# Designing a minibinder against a SufE family protein

The target was a SufE family protein from Sessilibacter corallicola: MKAESQFFDMSAVDINQLHQAKGWQQKYKLLLRWGKLIQPDCAIRIDDFKLNACEANTWVKCTKLLENSDPILTIRFDSESSVVKGLGILILYHCHEKSFEAVRDFDLDGLMTDLQLTSHLSPSRVNGFLSLWTAVKSFCKHH

The starting binder had 64 residues: SIEGMSIEELEKSLKRFLDRYGRELAEEVKAGEITKQEGEDDFLEMLEVVPDMLQAHRERKARQ

In silico complex, binder last:
């Protein structure tokens, strides 16, 4: 019951552990386990929030909140792919409940290069993951 | 590094990894750190990643 109303508990995510992991195997082990924090969110499983470029069924809903006149991004995210959820943790960690300015300053391409993970992914995984990032950036640009 | 491997070397490395990963999950289940269902799910999720890596590597080699 509580799982559907709680989207992300990022306290279990230690991004330094990911950077310190040696090799792709340990990095994917961490990402897949952290991806389990993204529980099903049936309220956003509708076409309005669906990422059409993602081969796996994936949904995102962005909302702006004002905190002391500062726009803060909140993200609801769900996917039927464990890999997409695992990679999505990287975006949620850096963007969820962050200011629009922090989101615009986030360099996902640099992070993926530093982690050396994209060379291990099929084009469909990369495109699906990048479609999530594109949706987040577009929201912050237009709202 | 994966970039210097032949396809055959990568396949063998990934098979050894999956064997090791499966044993690690079995030990975590035995220790009560995860349930049997969680261990099975974790293995299947990793099993989904490995063929993707082989396909991506074949595509990189074909472009070279």
């Amino acid at each position: 019951m509580k799982a559907e109303s709680q989207f992300f508990d990022m306290s279990a995510v230690d991004i330094n552990q990911l950077h310190q992991a040696k090799g792709w195997q340990q990095k994917y082990k961490l990402l897949l386990r952290w991806g389990k924090l993204i529980q099903p969110d049936c309220a956003i499983r509708i076409d309005d929030f669906k990422l059409n470029a993602c081969e796996a069924n994936t949904w995102v809903k962005c909302t702006k909140l004002l905190e002391n006149s500062d726009p803060i991004l909140t993200i609801r995210f769900d996917s039927e792919s464990s890999v997409v959820k695992g990679l999505g943790i990287l975006i949620l960690y850096h963007c969820h409940e962050k200011s629009f300015e922090a989101v615009r300053d986030f360099d996902l391409d640099g992070l993926m290069t530093d982690l050396q993970l994209t060379s291990h992914l099929s084009p469909s995984r990369v495109n699906g993951f990048l479609s999530l990032w594109t949706a987040v950036k577009s929201f912050c640009k237009h709202h | 590094s994966i970039e210097g491997m032949s396809i055959e070397e990568l396949e063998k490395s990934l098979k050894r990894f999956l064997d090791r990963y499966g044993r690690e999950l079995a030990e975590e289940v035995k220790a009560g750190e995860i349930t049997k269902q969680e261990g099975e799910d974790d293995f299947l999720e990793m099993l989904e990643v490995v063929p993707d890596m082989l396909q991506a590597h074949r595509e990189r080699k074909a472009r070279q």

The site on the target combined nonpolar side chains (W24, Y28, L32, V83), positive charges (K29, R33, K36, R125) and a loop running through S119 to S122. The binder faced it with two helices. Helix 1 lay against target W24, Q25, K29 and R33, while helix 2 ran from R33 and K36 past Y28 to the loop.

All structures and binding effects described here were computed, not measured. Each mutant was compared with its parent, the best design up to that point.

## E28R and E48D

Binder E28, in helix 1, formed salt bridges with target K29 and R33. Binder E48, in helix 2, touched target V83 and paired with R125. With both replaced, predicted affinity was lowered, and the parent was kept.

The mutant could not be placed reliably on the target. Arginine may have been repelled by the positive site, or aspartate may have been too short, but the two effects were not separated.

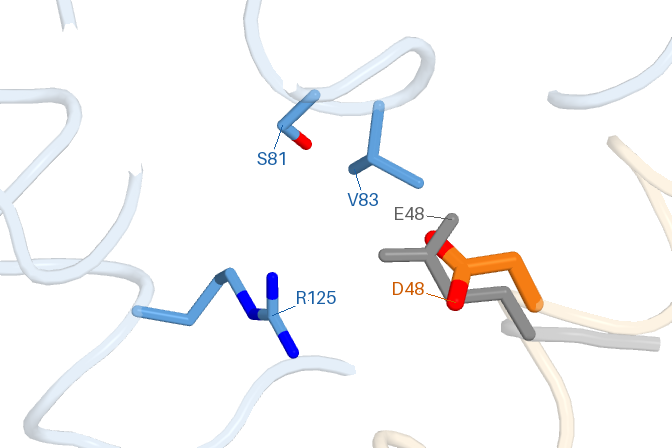
E48D beside target S81, V83 and R125, with the old side chain gray, the new one orange and target residues blue. In every panel, a dashed line is a polar contact in that particular model; the description keeps to bonds found in a majority of the models.

## E28Y and M46F

This mutant replaced the same charge-paired E28 along with M46, which lay in helix 2 against target Y28, K29 and L32. Modelled binding deteriorated sharply.

No trustworthy bound arrangement emerged. Lost salt bridges or a rigid ring in place of flexible methionine could each have been responsible.

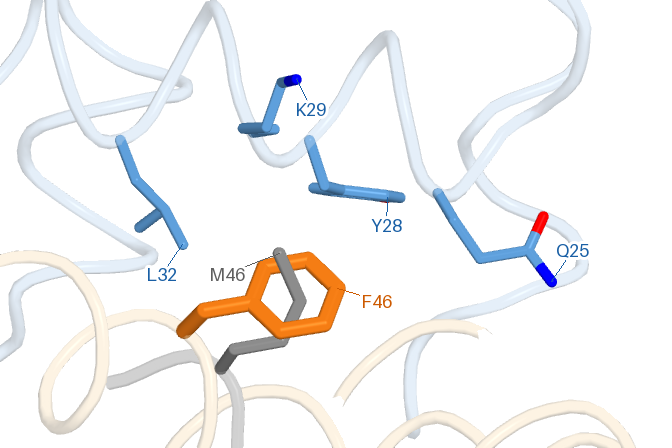
M46F with target Q25, Y28, K29 and L32.

## E48R

Here the charge of binder E48, next to target V83 and R125, was reversed. With this replacement, binding was expected to be poorer.

The binder's placement was uncertain, but repulsion between the new arginine and target R125 was a plausible cause.

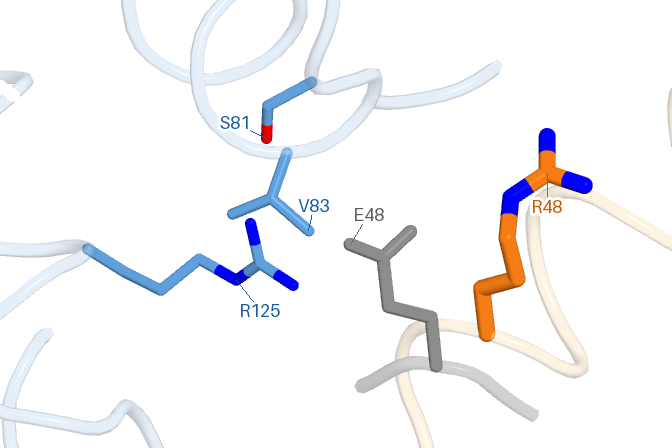
E48R with target S81, V83 and R125.

## A56M

Binder A56, late in helix 2, rested its methyl group on target L121. The methionine form was predicted to grip the target less tightly.

The model gave no dependable contacts. A long side chain may have lacked room against the target loop.

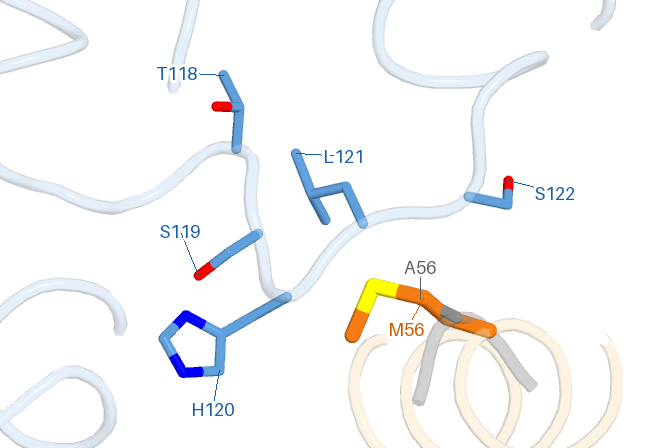
A56M with target residues T118 to S122.

## D42L and Q55F

In helix 2, binder D42 formed salt bridges with target R33 and K36, while Q55 had no consistent partner. The double mutant bound better in the prediction and became the parent.

L42 lay against target R33 and K36, and F55 against S122 and P123. Binder D41 took over the pairing with K36, F17 reached target K29, and E59 left P123. Leucine plausibly suited the hydrocarbon stems of the basic side chains, and phenylalanine the loop's proline, but neither replacement could be credited alone.

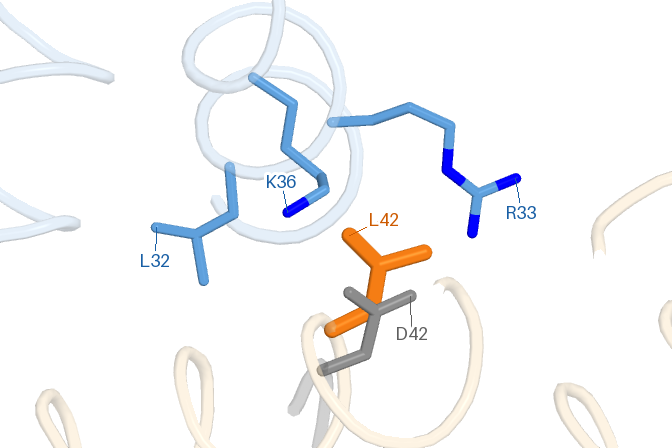
D42L with target L32, R33 and K36.

## E45G

Binder E45, in helix 2, touched target L32 and S82 and formed a salt bridge with K36. With glycine there, computed affinity was greatly raised, and this mutant became the parent.

G45 only grazed target L32, S82 and V83. Binder L42 shifted from K36 to L32, D41 settled against K36, and E28 displaced E24 as the partner of target K29. Glycine usually destabilizes a helix, but removing the side chain may have let this one sit closer to the target.

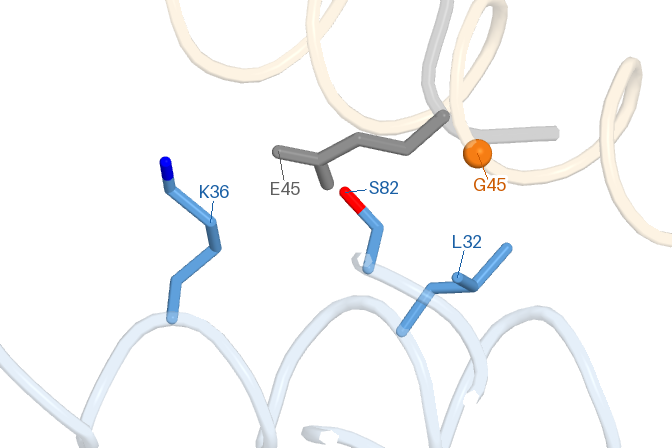
E45G with target L32, K36 and S82.

## L42S

Binder L42 now lay against target K29, L32 and R33. When it became serine, predicted binding deteriorated greatly.

S42 made a hydrogen bond to target K36 in place of those contacts, and binder D41 stopped packing against that lysine. A small polar group probably could not cover the nonpolar surface that leucine had buried.

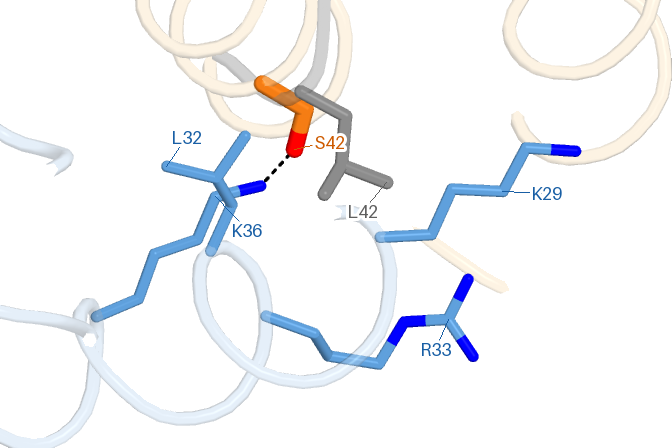
L42S with target K29, L32, R33 and K36.

## L42W

The same leucine, among target K29, L32 and R33, was exchanged for tryptophan. Binding was expected to be poorer.

W42 contacted target R33 and K36 but missed K29 and L32. The broad ring apparently could not sit where leucine did, suggesting that nonpolar bulk alone was insufficient.

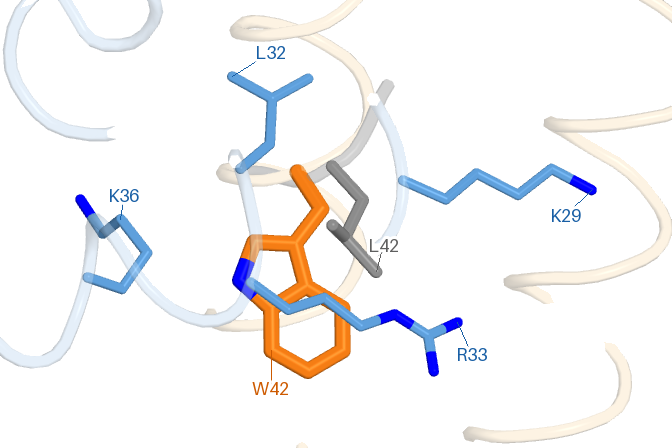
L42W with target K29, L32, R33 and K36.

## R20S

Binder R20, in helix 1, made no lasting contact with the target. The serine form was predicted to grip more tightly and was carried forward as the parent.

S20 had no lasting contact either. Target K29 regained binder F17 and paired with E24 instead of E28. Removing a positive charge near a positive site may have helped, though no direct contact explained the gain.

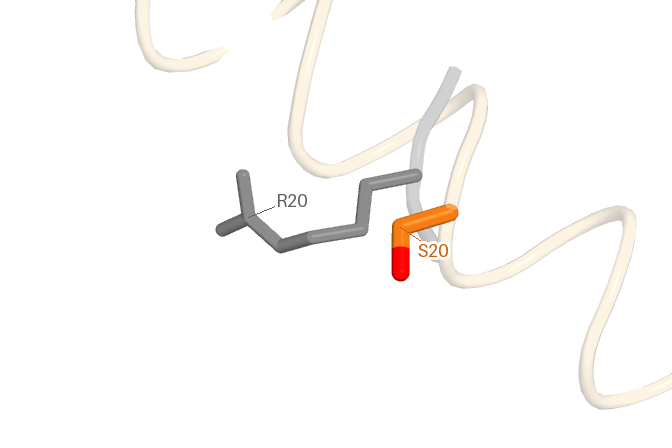
R20S, with no target residue close enough to be drawn.

## I34V

Binder I34, in the loop between the helices, only brushed target R33. Shortening it to valine gave a mutant that bound worse in the model.

V34 brushed R33 in the same way, so the contacts left this result unexplained.

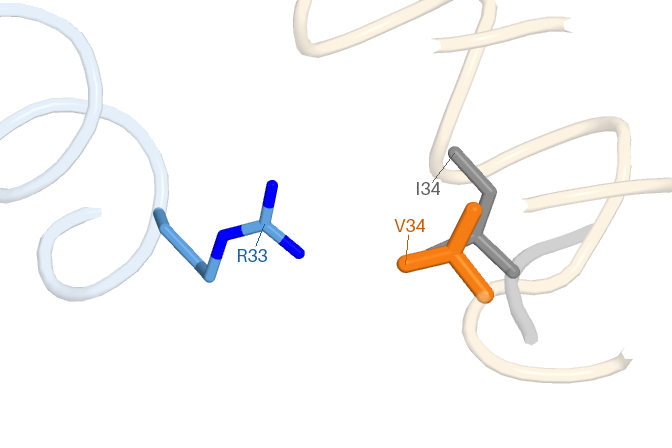
I34V with target R33.

## F17L

Binder F17, in helix 1, lay across target W24, Q25 and K29. With leucine in its place, predicted affinity was lowered.

L17 kept W24 and Q25 but not K29. Binder L42 also left target L32, and E48 lost its hydrogen bond to the V83 backbone. The larger ring may have helped to seat both helices.

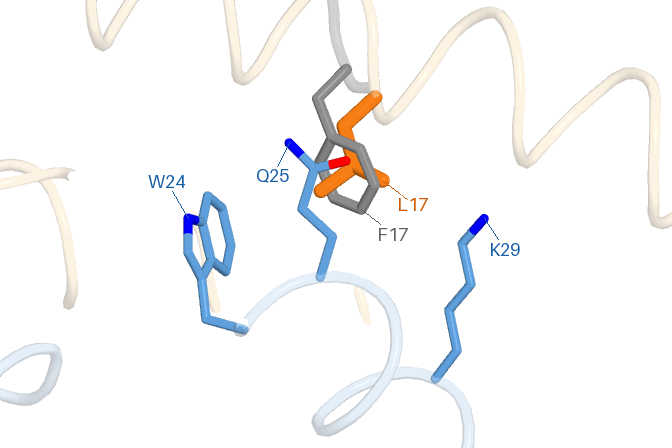
F17L with target W24, Q25 and K29.

## L14V

Binder L14, also in helix 1, leaned on target W24. On replacement with valine, computed binding deteriorated.

V14 scarcely reached the tryptophan, and binder A56 lost target L121, although D52 gained a salt bridge with R125. Valine was probably too short, and its lower helix propensity may have added to the cost.

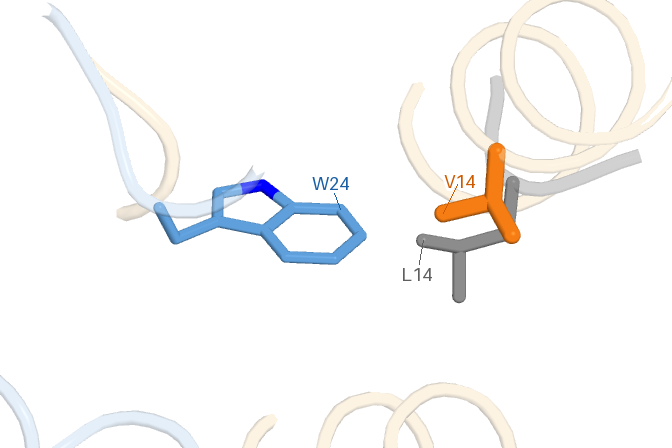
L14V with target W24.

## M53A

Binder M53 extended from helix 2 to target W24 and H120. Trimming it to alanine was expected to make binding poorer.

A53 still touched W24 and made a backbone-to-backbone hydrogen bond with H120. Binder V49, D52 and F55 gained contacts, but F17 lost target W24 and I2 lost H120. The rearrangement seemingly did not make up for the space methionine had filled.

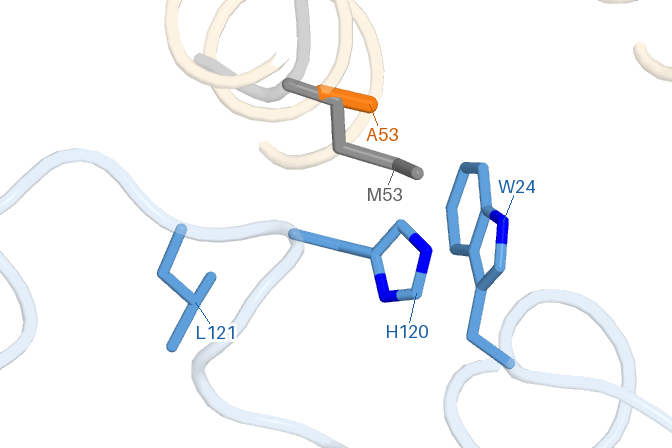
M53A with target W24, H120 and L121.

## E48Q

In this parent, binder E48 nestled against target S81, S82 and V83. It hydrogen-bonded to S81 and to the backbone of S82 and V83, and paired with R125. The glutamine form was predicted to hold the target less tightly.

Q48 retained only the packing against V83, while binder D52 paired with R125. Since the two side chains are similar in size, the loss pointed to the carboxylate, which offers both a charge and strong hydrogen-bond acceptors.

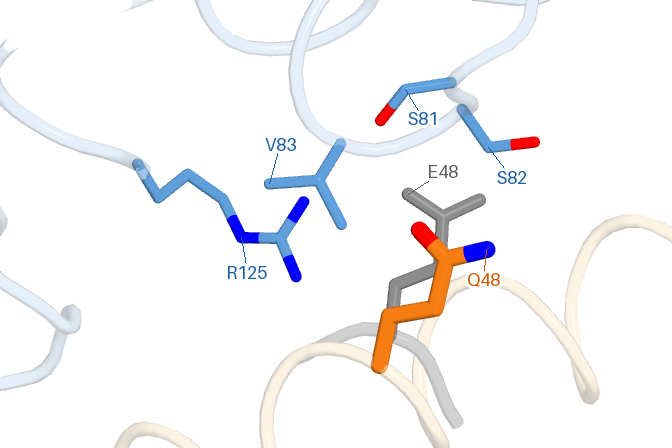
E48Q with target S81, S82, V83 and R125.

## M46Q

Binder M46, lying among target Y28, K29 and L32, was replaced with glutamine. In the prediction, this mutant bound far worse.

Q46 kept L32 and hydrogen-bonded to the Y28 backbone, but binder F17, D41 and L42 lost their packing against target W24, K36 and L32, respectively. Burying a polar amide here probably cost more than the hydrogen bond returned.

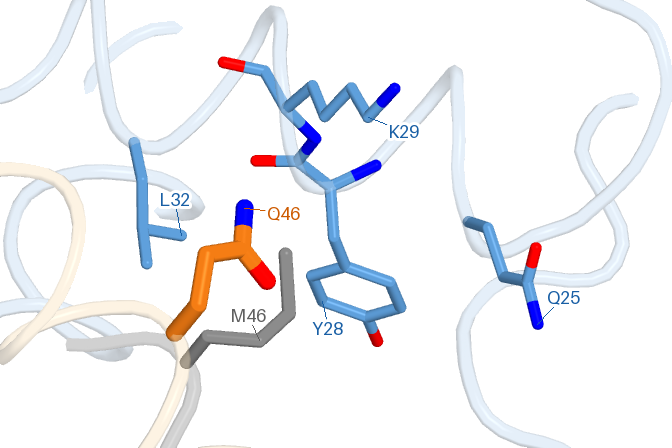
M46Q with target Q25, Y28, K29 and L32.

## L42I

Binder L42, which in this parent touched target L32 and R33, was changed to its isomer isoleucine. Modelled affinity was greatly lowered.

I42 contacted R33 and K36, and binder D52 lost packing and a backbone hydrogen bond at target S122. Like serine and tryptophan, isoleucine missed L32, suggesting that leucine's particular shape was needed to reach it.

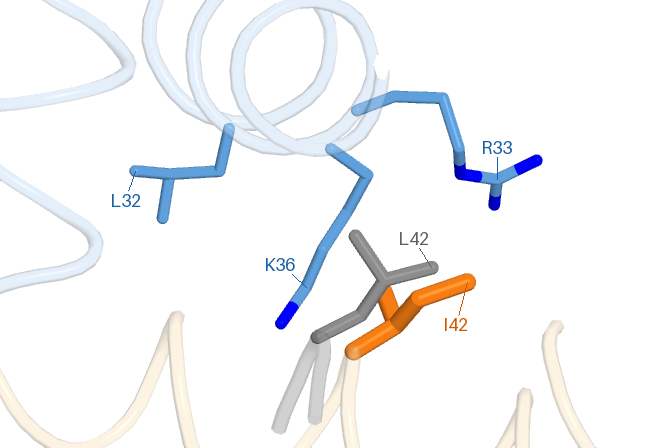
L42I with target L32, R33 and K36.

## G45N

Binder G45, just within reach of target L32, S82 and V83, was replaced with asparagine. Predicted binding deteriorated.

N45 pressed against S82, to which binder E48 gained a hydrogen bond. However, E48 lost its bond to the V83 backbone, and binder D41 and L42 lost packing against target K36 and L32. As with glutamate earlier, a side chain here may have held the helix away.

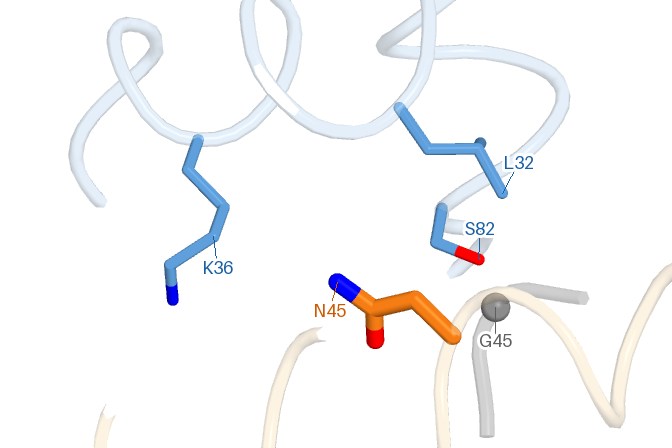
G45N with target L32, K36 and S82.

## Y21E

Binder Y21, in helix 1, lay along target K29. With glutamate there, binding was expected to be much poorer.

E21 still touched K29 and added a salt bridge to it, but binder M46 lost target Y28, D41 lost packing against K36, and E48 lost its bond to the V83 backbone. The ring may have supported the wider interface in a way that a charge pair could not.

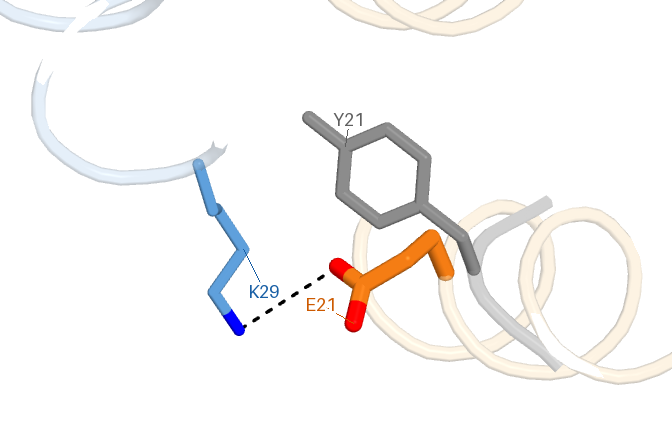
Y21E with target K29.

## The design with R20S, D42L, E45G and Q55F

The best design carried these four replacements and was predicted to bind far better than the starting binder, with a confidently modelled interface.

Its sequence was: SIEGMSIEELEKSLKRFLDSYGRELAEEVKAGEITKQEGEDLFLGMLEVVPDMLFAHRERKARQ

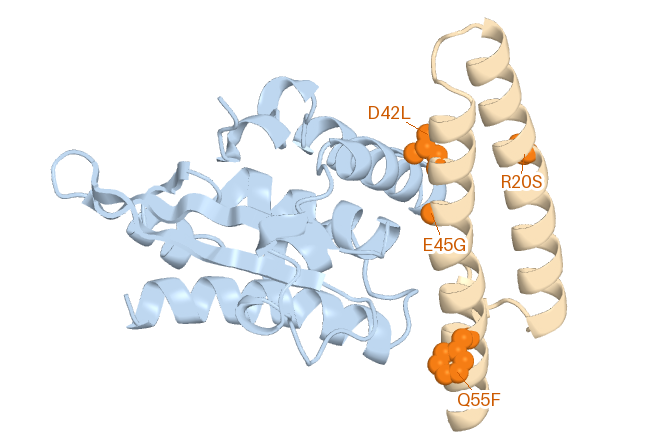
The whole final complex, with the target pale blue, the binder pale orange and the side chains that differ from the start as orange spheres.

## What the target wanted from a binder

The predictions favored a closely fitted nonpolar center, with binder M46 against target Y28, K29 and L32, leucine at 42 reaching L32, and glycine at 45. Around target W24 and K29, they favored large nonpolar or aromatic side chains, supplied by binder L14, F17, Y21 and M53. Near the target loop, alanine was preferred to methionine at 56, while F55 was only ever introduced together with L42.

The main polar anchor was binder E48, whose carboxylate engaged target S81 to V83 and R125. Binder E24, E28 and D41 paired with target K29, R33 and K36. Serine was favored over arginine at 20, and isoleucine over valine at 34, for reasons the contacts did not establish.

The predictions argued against shrinking the side chains around target W24, neutralizing or reversing the charge at binder position 48, and putting glutamate or asparagine at 45. They were especially unfavorable when packing residues at 21, 42 or 46 were traded for the polar ones tried, even where a new hydrogen bond or salt bridge formed.